Target, an ABM domain-containing protein from Pseudomonadota: MKHLIVSYAIKPDLVEENARLIRAVFDELNAQSPKGLRYAALRDDNGRFVHIVEQADGAPGLEEHASFRAFQKSFGDRCSARPEVRELAIIGAYAMMQDAAEYPAAG

Starting nanobody: QVQLQESGGGLVQAGGSLRLSCAASGGIISKLLMGWFRQAPGKEREFVAASRWRGGKTYYADSVRGRFTISRDNAKNTVYLEMNSLKPEDTAVYYCAAVLDYFGDPEDEIGYQFWGQGTQVTVSS

The target site spans strands carrying Leu4, Val6, His51, Val53 and Val85, helices carrying Glu63, Glu64, Phe68, Phe71 and Phe75, and nearby loops. The starting binder engages it mostly through its CDR3 loop. Numbering is sequential along each chain, not by an antibody scheme. All structures and binding changes here are computational predictions, not observations. Each mutant is built from and compared with the baseline, the best design so far.

Q: How should a mutant with leucine 100 to methionine and aspartate 101 to glutamate, both in CDR3, rank in predicted binding?

A: About level with the baseline, which stays. Met100 keeps leucine's contacts with target Val85, Arg86 and Glu87. Glu101 trades a backbone hydrogen bond to target Lys2 for packing against Leu4, while binder Tyr102 loses its packing.

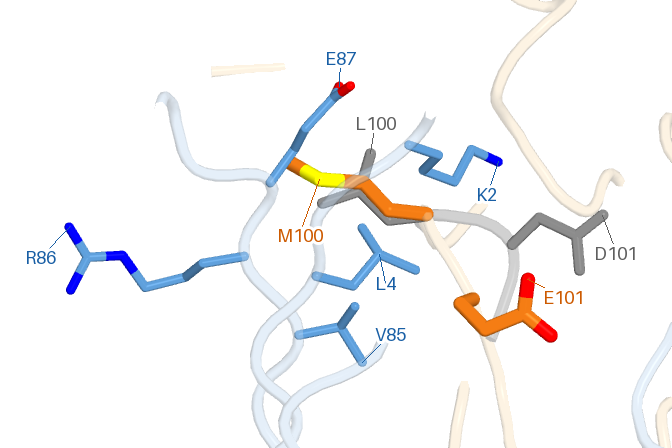
Leucine 100 to methionine and aspartate 101 to glutamate near target Lys2, Leu4 and Val85, with old side chains gray, new ones orange and target residues blue. Dashes in these pictures mark polar contacts in a single prediction; only those that persist from model to model count as bonds in the text.

Q: Is predicted binding preserved, improved or reduced by changing CDR3 aspartate 108 to glutamate?

A: Preserved, and the baseline stands. Either acid hydrogen-bonds to the backbone of target Gly76 and sits near the like-charged Asp77, so extra length apparently resolves nothing.

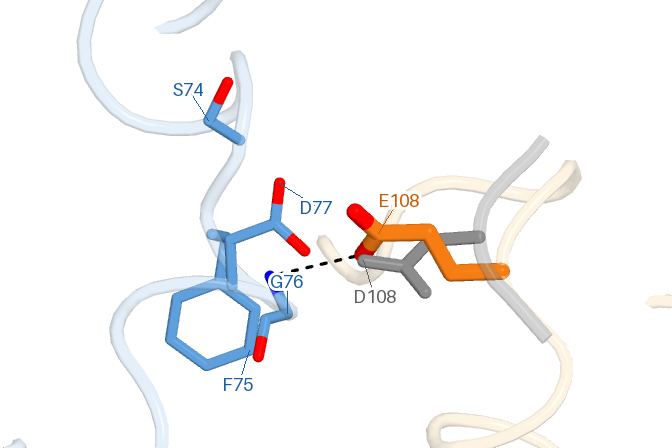
Aspartate 108 to glutamate beside target Gly76 and Asp77.

Q: Is modelled binding diminished by changing CDR3 tyrosine 102 to proline?

A: No, it is essentially undiminished, though proline is not adopted. Ring contacts with target Val6 and Val85 give way to a backbone hydrogen bond to Gln72, suggesting that this tyrosine is dispensable.

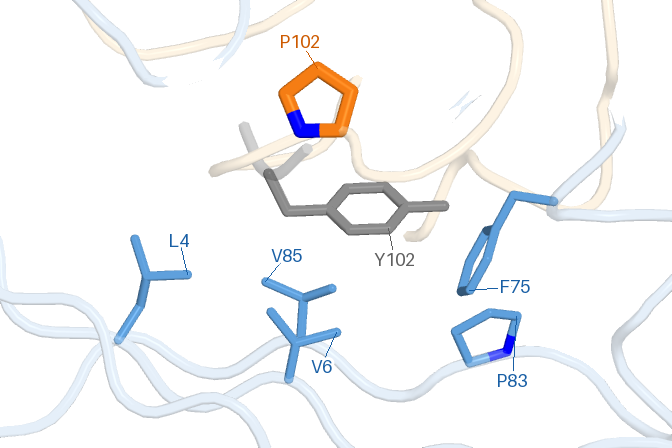
Tyrosine 102 to proline near target Val6, Phe75 and Val85.

Q: Is changing leucine 100 to isoleucine expected to reinforce the interaction?

A: No, it is likely left as is, and leucine stays. Isoleucine covers the same target strand and also reaches Leu4, without evident benefit.

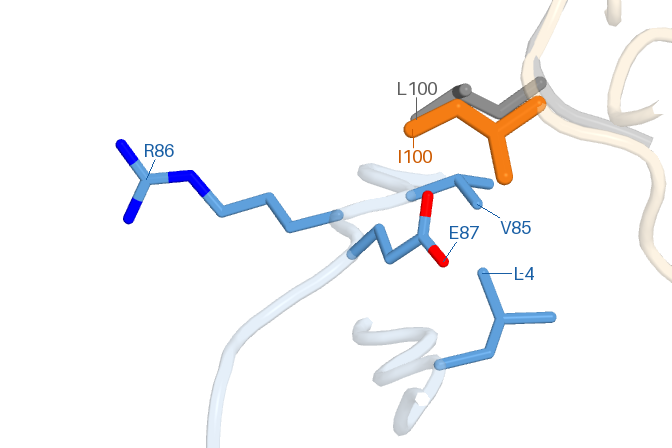
Leucine 100 to isoleucine against target Leu4, Val85, Arg86 and Glu87.

Q: What affinity change is expected from glutamate 109 to aspartate in CDR3?

A: None to speak of, so glutamate remains. Both acids only graze target Arg82, which probably makes their length unimportant.

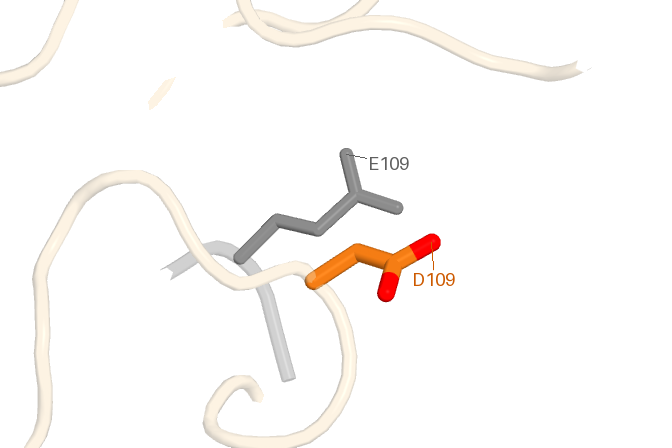
Glutamate 109 to aspartate, with no target residue close enough to draw.

Q: True or false: with tyrosine 112 to aspartate and glutamine 113 to arginine in CDR3, predicted binding falls short of the baseline.

A: True, and both replacements are dropped. In the baseline, Tyr112 makes a backbone hydrogen bond to target Arg82, and Gln113 brushes target Val85. The mutant cannot be placed reliably, so contacts cannot explain the loss or assign it to either replacement.

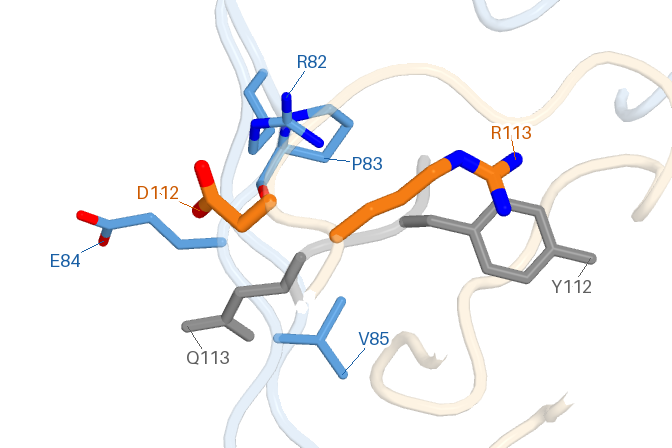
Tyrosine 112 to aspartate and glutamine 113 to arginine, overlaid on the earlier pose near target Arg82 through Val85.

Q: Where should CDR3 phenylalanine 103 to glycine rank in predicted binding?

A: Far above the baseline, which it replaces. Phe103 lies against target Val6, His51, Val53, Phe68 and Phe71, whereas glycine makes hardly any contact. Elsewhere, binder Arg54 and Gln113 gain hydrogen bonds to the target backbone at Asp57 and Val85, respectively. Binder Lys57 forms a salt bridge with target Glu64, and binder Asp108 escapes the like charge of target Asp77. Removing the ring may let the whole binder settle more favorably.

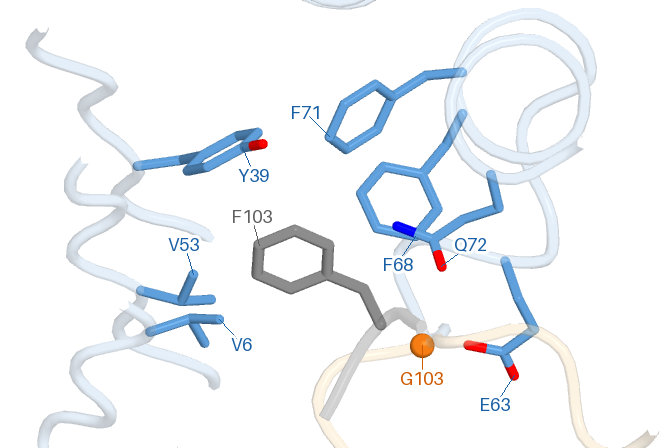
Phenylalanine 103 to glycine near target Val6, Val53, Phe68 and Phe71.

Q: On this new baseline, does leucine 100 to methionine preserve, improve or reduce computed binding?

A: It preserves it, and is not carried forward. Methionine loses target Arg86 but retains Leu4, Val85 and Glu87, apparently enough packing for this position.

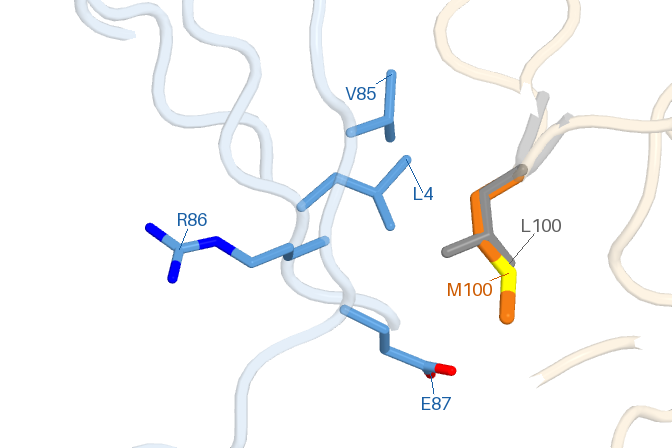
Leucine 100 to methionine beside target Leu4, Val85, Arg86 and Glu87.

Q: Does changing CDR3 isoleucine 110 to methionine diminish predicted binding?

A: No, it enhances it, and Met110 joins the baseline. It keeps the packing against target Gly76 and Arg82 and the backbone hydrogen bond to Arg82, but loses Cys79 and Pro83. Binder Arg54 exchanges contacts with target Gln55, Ala56 and Asp57 for a salt bridge to Glu63. A flexible, unbranched chain may fit more easily, but the contacts do not clearly explain the gain.

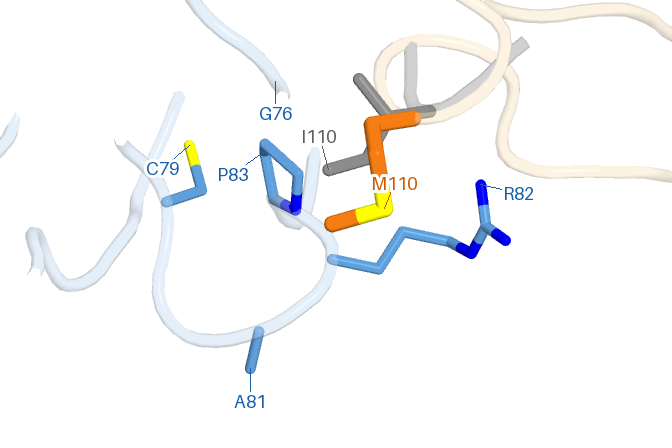
Isoleucine 110 to methionine near target Gly76, Cys79, Arg82 and Pro83.

Q: Are arginine 52 to isoleucine and lysine 57 to arginine, together in CDR2, expected to reinforce the interaction?

A: No, they likely undermine it, and neither is kept. Ile52 forfeits arginine's salt bridge with target Glu63 and finds no lasting contact. Binder Arg57 pairs with target Glu63 as well as Glu64, but apparently cannot compensate.

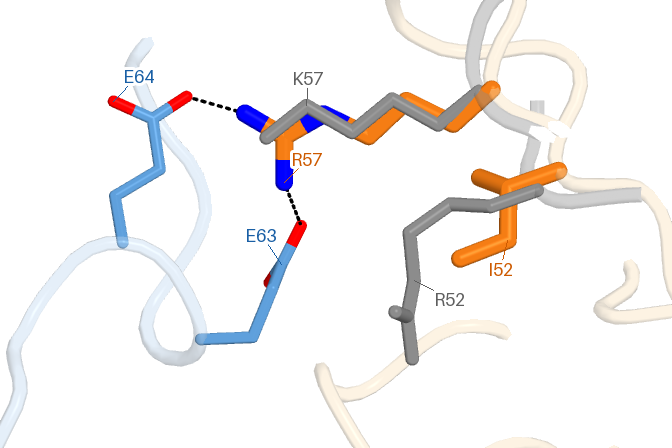
Arginine 52 to isoleucine and lysine 57 to arginine beside target Glu63 and Glu64.

Q: What is the expected affinity change for tyrosine 102 to phenylalanine with glycine 104 to phenylalanine in CDR3?

A: An increase, and both enter the baseline. Where Tyr102 meets target Val6 and Val85, Phe102 nestles among Val6, His51, Val53, Leu62, Phe68 and Phe71, largely the pocket vacated by binder Phe103. Phe104 rests on target Phe75 and Val85, whereas glycine only skims Phe68 and Gln72. Burying nonpolar rings plausibly helps, though neither replacement is tested alone.

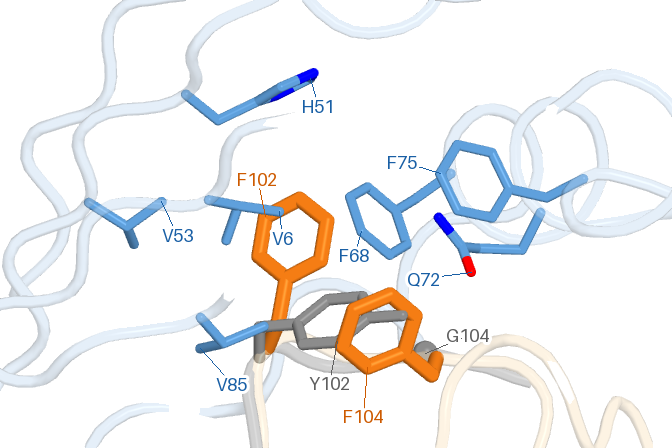
Tyrosine 102 to phenylalanine and glycine 104 to phenylalanine among target Val6, His51, Phe68, Phe75 and Val85.

Q: True or false: with CDR2 glycine 55 to tyrosine, the mutant is predicted to bind less well than the baseline.

A: False; it fares about as well, and glycine stays. Tyrosine adds packing against target Glu64 where glycine has no stable contact, but binder Lys31, Trp53 and Arg54 each lose a contact, perhaps cancelling the benefit.

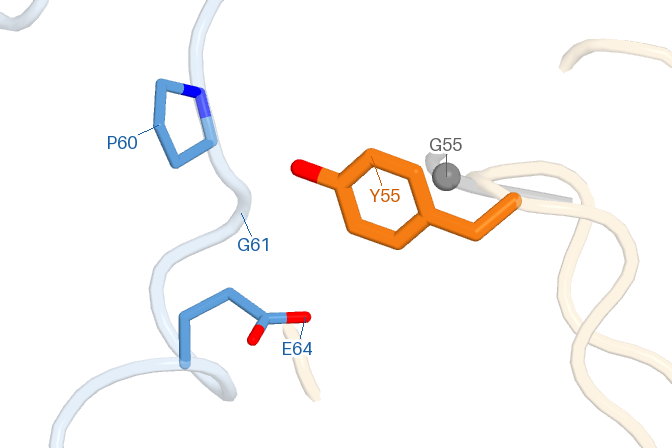
Glycine 55 to tyrosine near target Pro60, Gly61 and Glu64.

Q: How should CDR2 arginine 54 to tyrosine with CDR3 phenylalanine 102 to histidine rank in modelled binding?

A: Far below the baseline, so both are discarded. Tyr54 hydrogen-bonds to target Glu63 but gives up arginine's bonds to the target backbone at Ala56, Asp57 and Ala59. The smaller, more polar His102 retains only Val6 of the target pocket. Either loss could drive the decline.

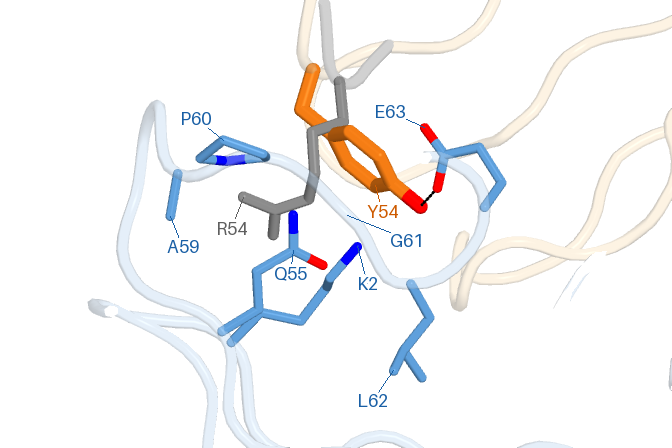
Arginine 54 to tyrosine near target Gln55, Ala59, Gly61 and Glu63.

Q: Is predicted binding preserved, improved or reduced following glycine 103 to lysine and tyrosine 112 to glutamine?

A: Greatly reduced, and the baseline holds. Gly103 lies lightly against target Glu63, Phe68 and Gln72, and Tyr112 bonds through its backbone to target Arg82. The mutant has no dependable pose, leaving the cause open. Lysine may crowd the loop, or the tyrosine ring may be needed to support it.

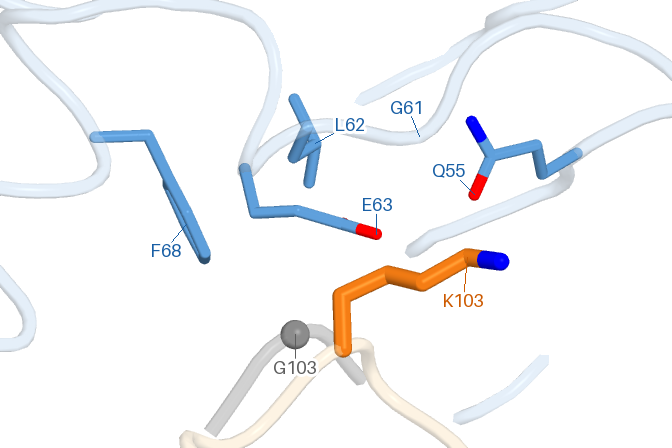
Glycine 103 to lysine near target Leu62, Glu63 and Phe68.

Q: Is computed binding diminished by lysine 57 to arginine alone?

A: No, it is about the same, and lysine stays. Either positive side chain forms the salt bridge with target Glu64. This points to losing binder Arg52 as the likelier problem in the earlier pair, although the baseline has since changed.

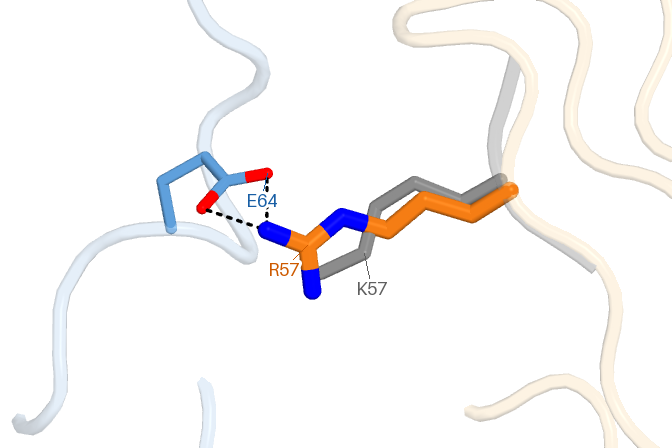
Lysine 57 to arginine beside target Glu64.

Q: Is leucine 100 to isoleucine expected to reinforce the interaction in the remodelled CDR3?

A: No, it likely leaves it unchanged, and leucine is retained. Both isomers contact target Leu4, Val85, Arg86 and Glu87, while binder Lys31 switches its salt bridge from target Glu87 to Asp57.

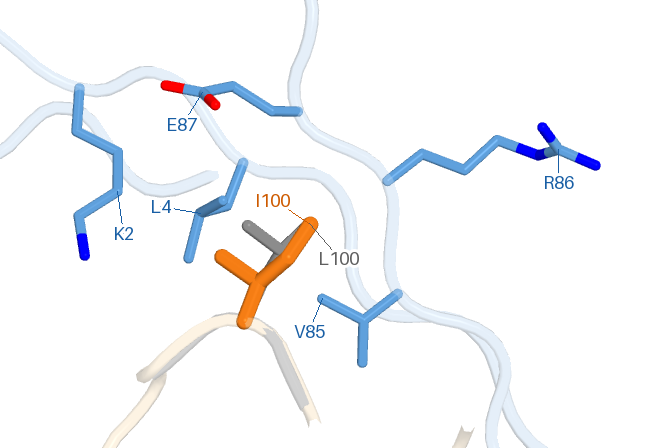
Leucine 100 to isoleucine near target Lys2, Leu4, Val85 and Glu87.

The best design overall carries Phe102, Gly103, Phe104 and Met110. It has a confidently modelled interface and is predicted to bind far better than the start.

Final sequence: QVQLQESGGGLVQAGGSLRLSCAASGGIISKLLMGWFRQAPGKEREFVAASRWRGGKTYYADSVRGRFTISRDNAKNTVYLEMNSLKPEDTAVYYCAAVLDFGFDPEDEMGYQFWGQGTQVTVSS

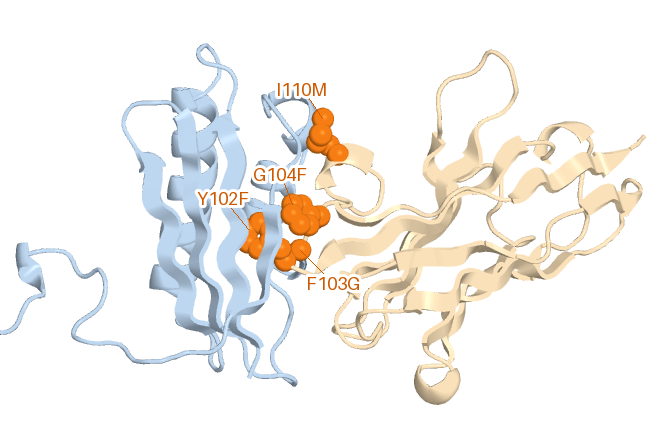
The final complex, with the target pale blue, the binder pale orange and side chains that differ from the start as orange spheres.

Against this target, the predictions favor a binder with nonpolar rings at 102 and 104 flanking glycine at 103. One ring fills the target pocket around Val6, Val53, Phe68 and Phe71, and the other covers Phe75 and Val85. Methionine is preferred to isoleucine at binder position 110, while leucine, isoleucine and methionine all serve at 100.

Around that core, they favor binder Arg52 facing target Glu63, either lysine or arginine at 57 facing target Glu64, and binder Arg54 hydrogen-bonding to the target's loop backbone. They argue against bulk at 103 and against removing the charge at 52. Replacing binder Arg54 or Tyr112, or putting histidine at 102, also looks risky, although that evidence comes only from paired replacements.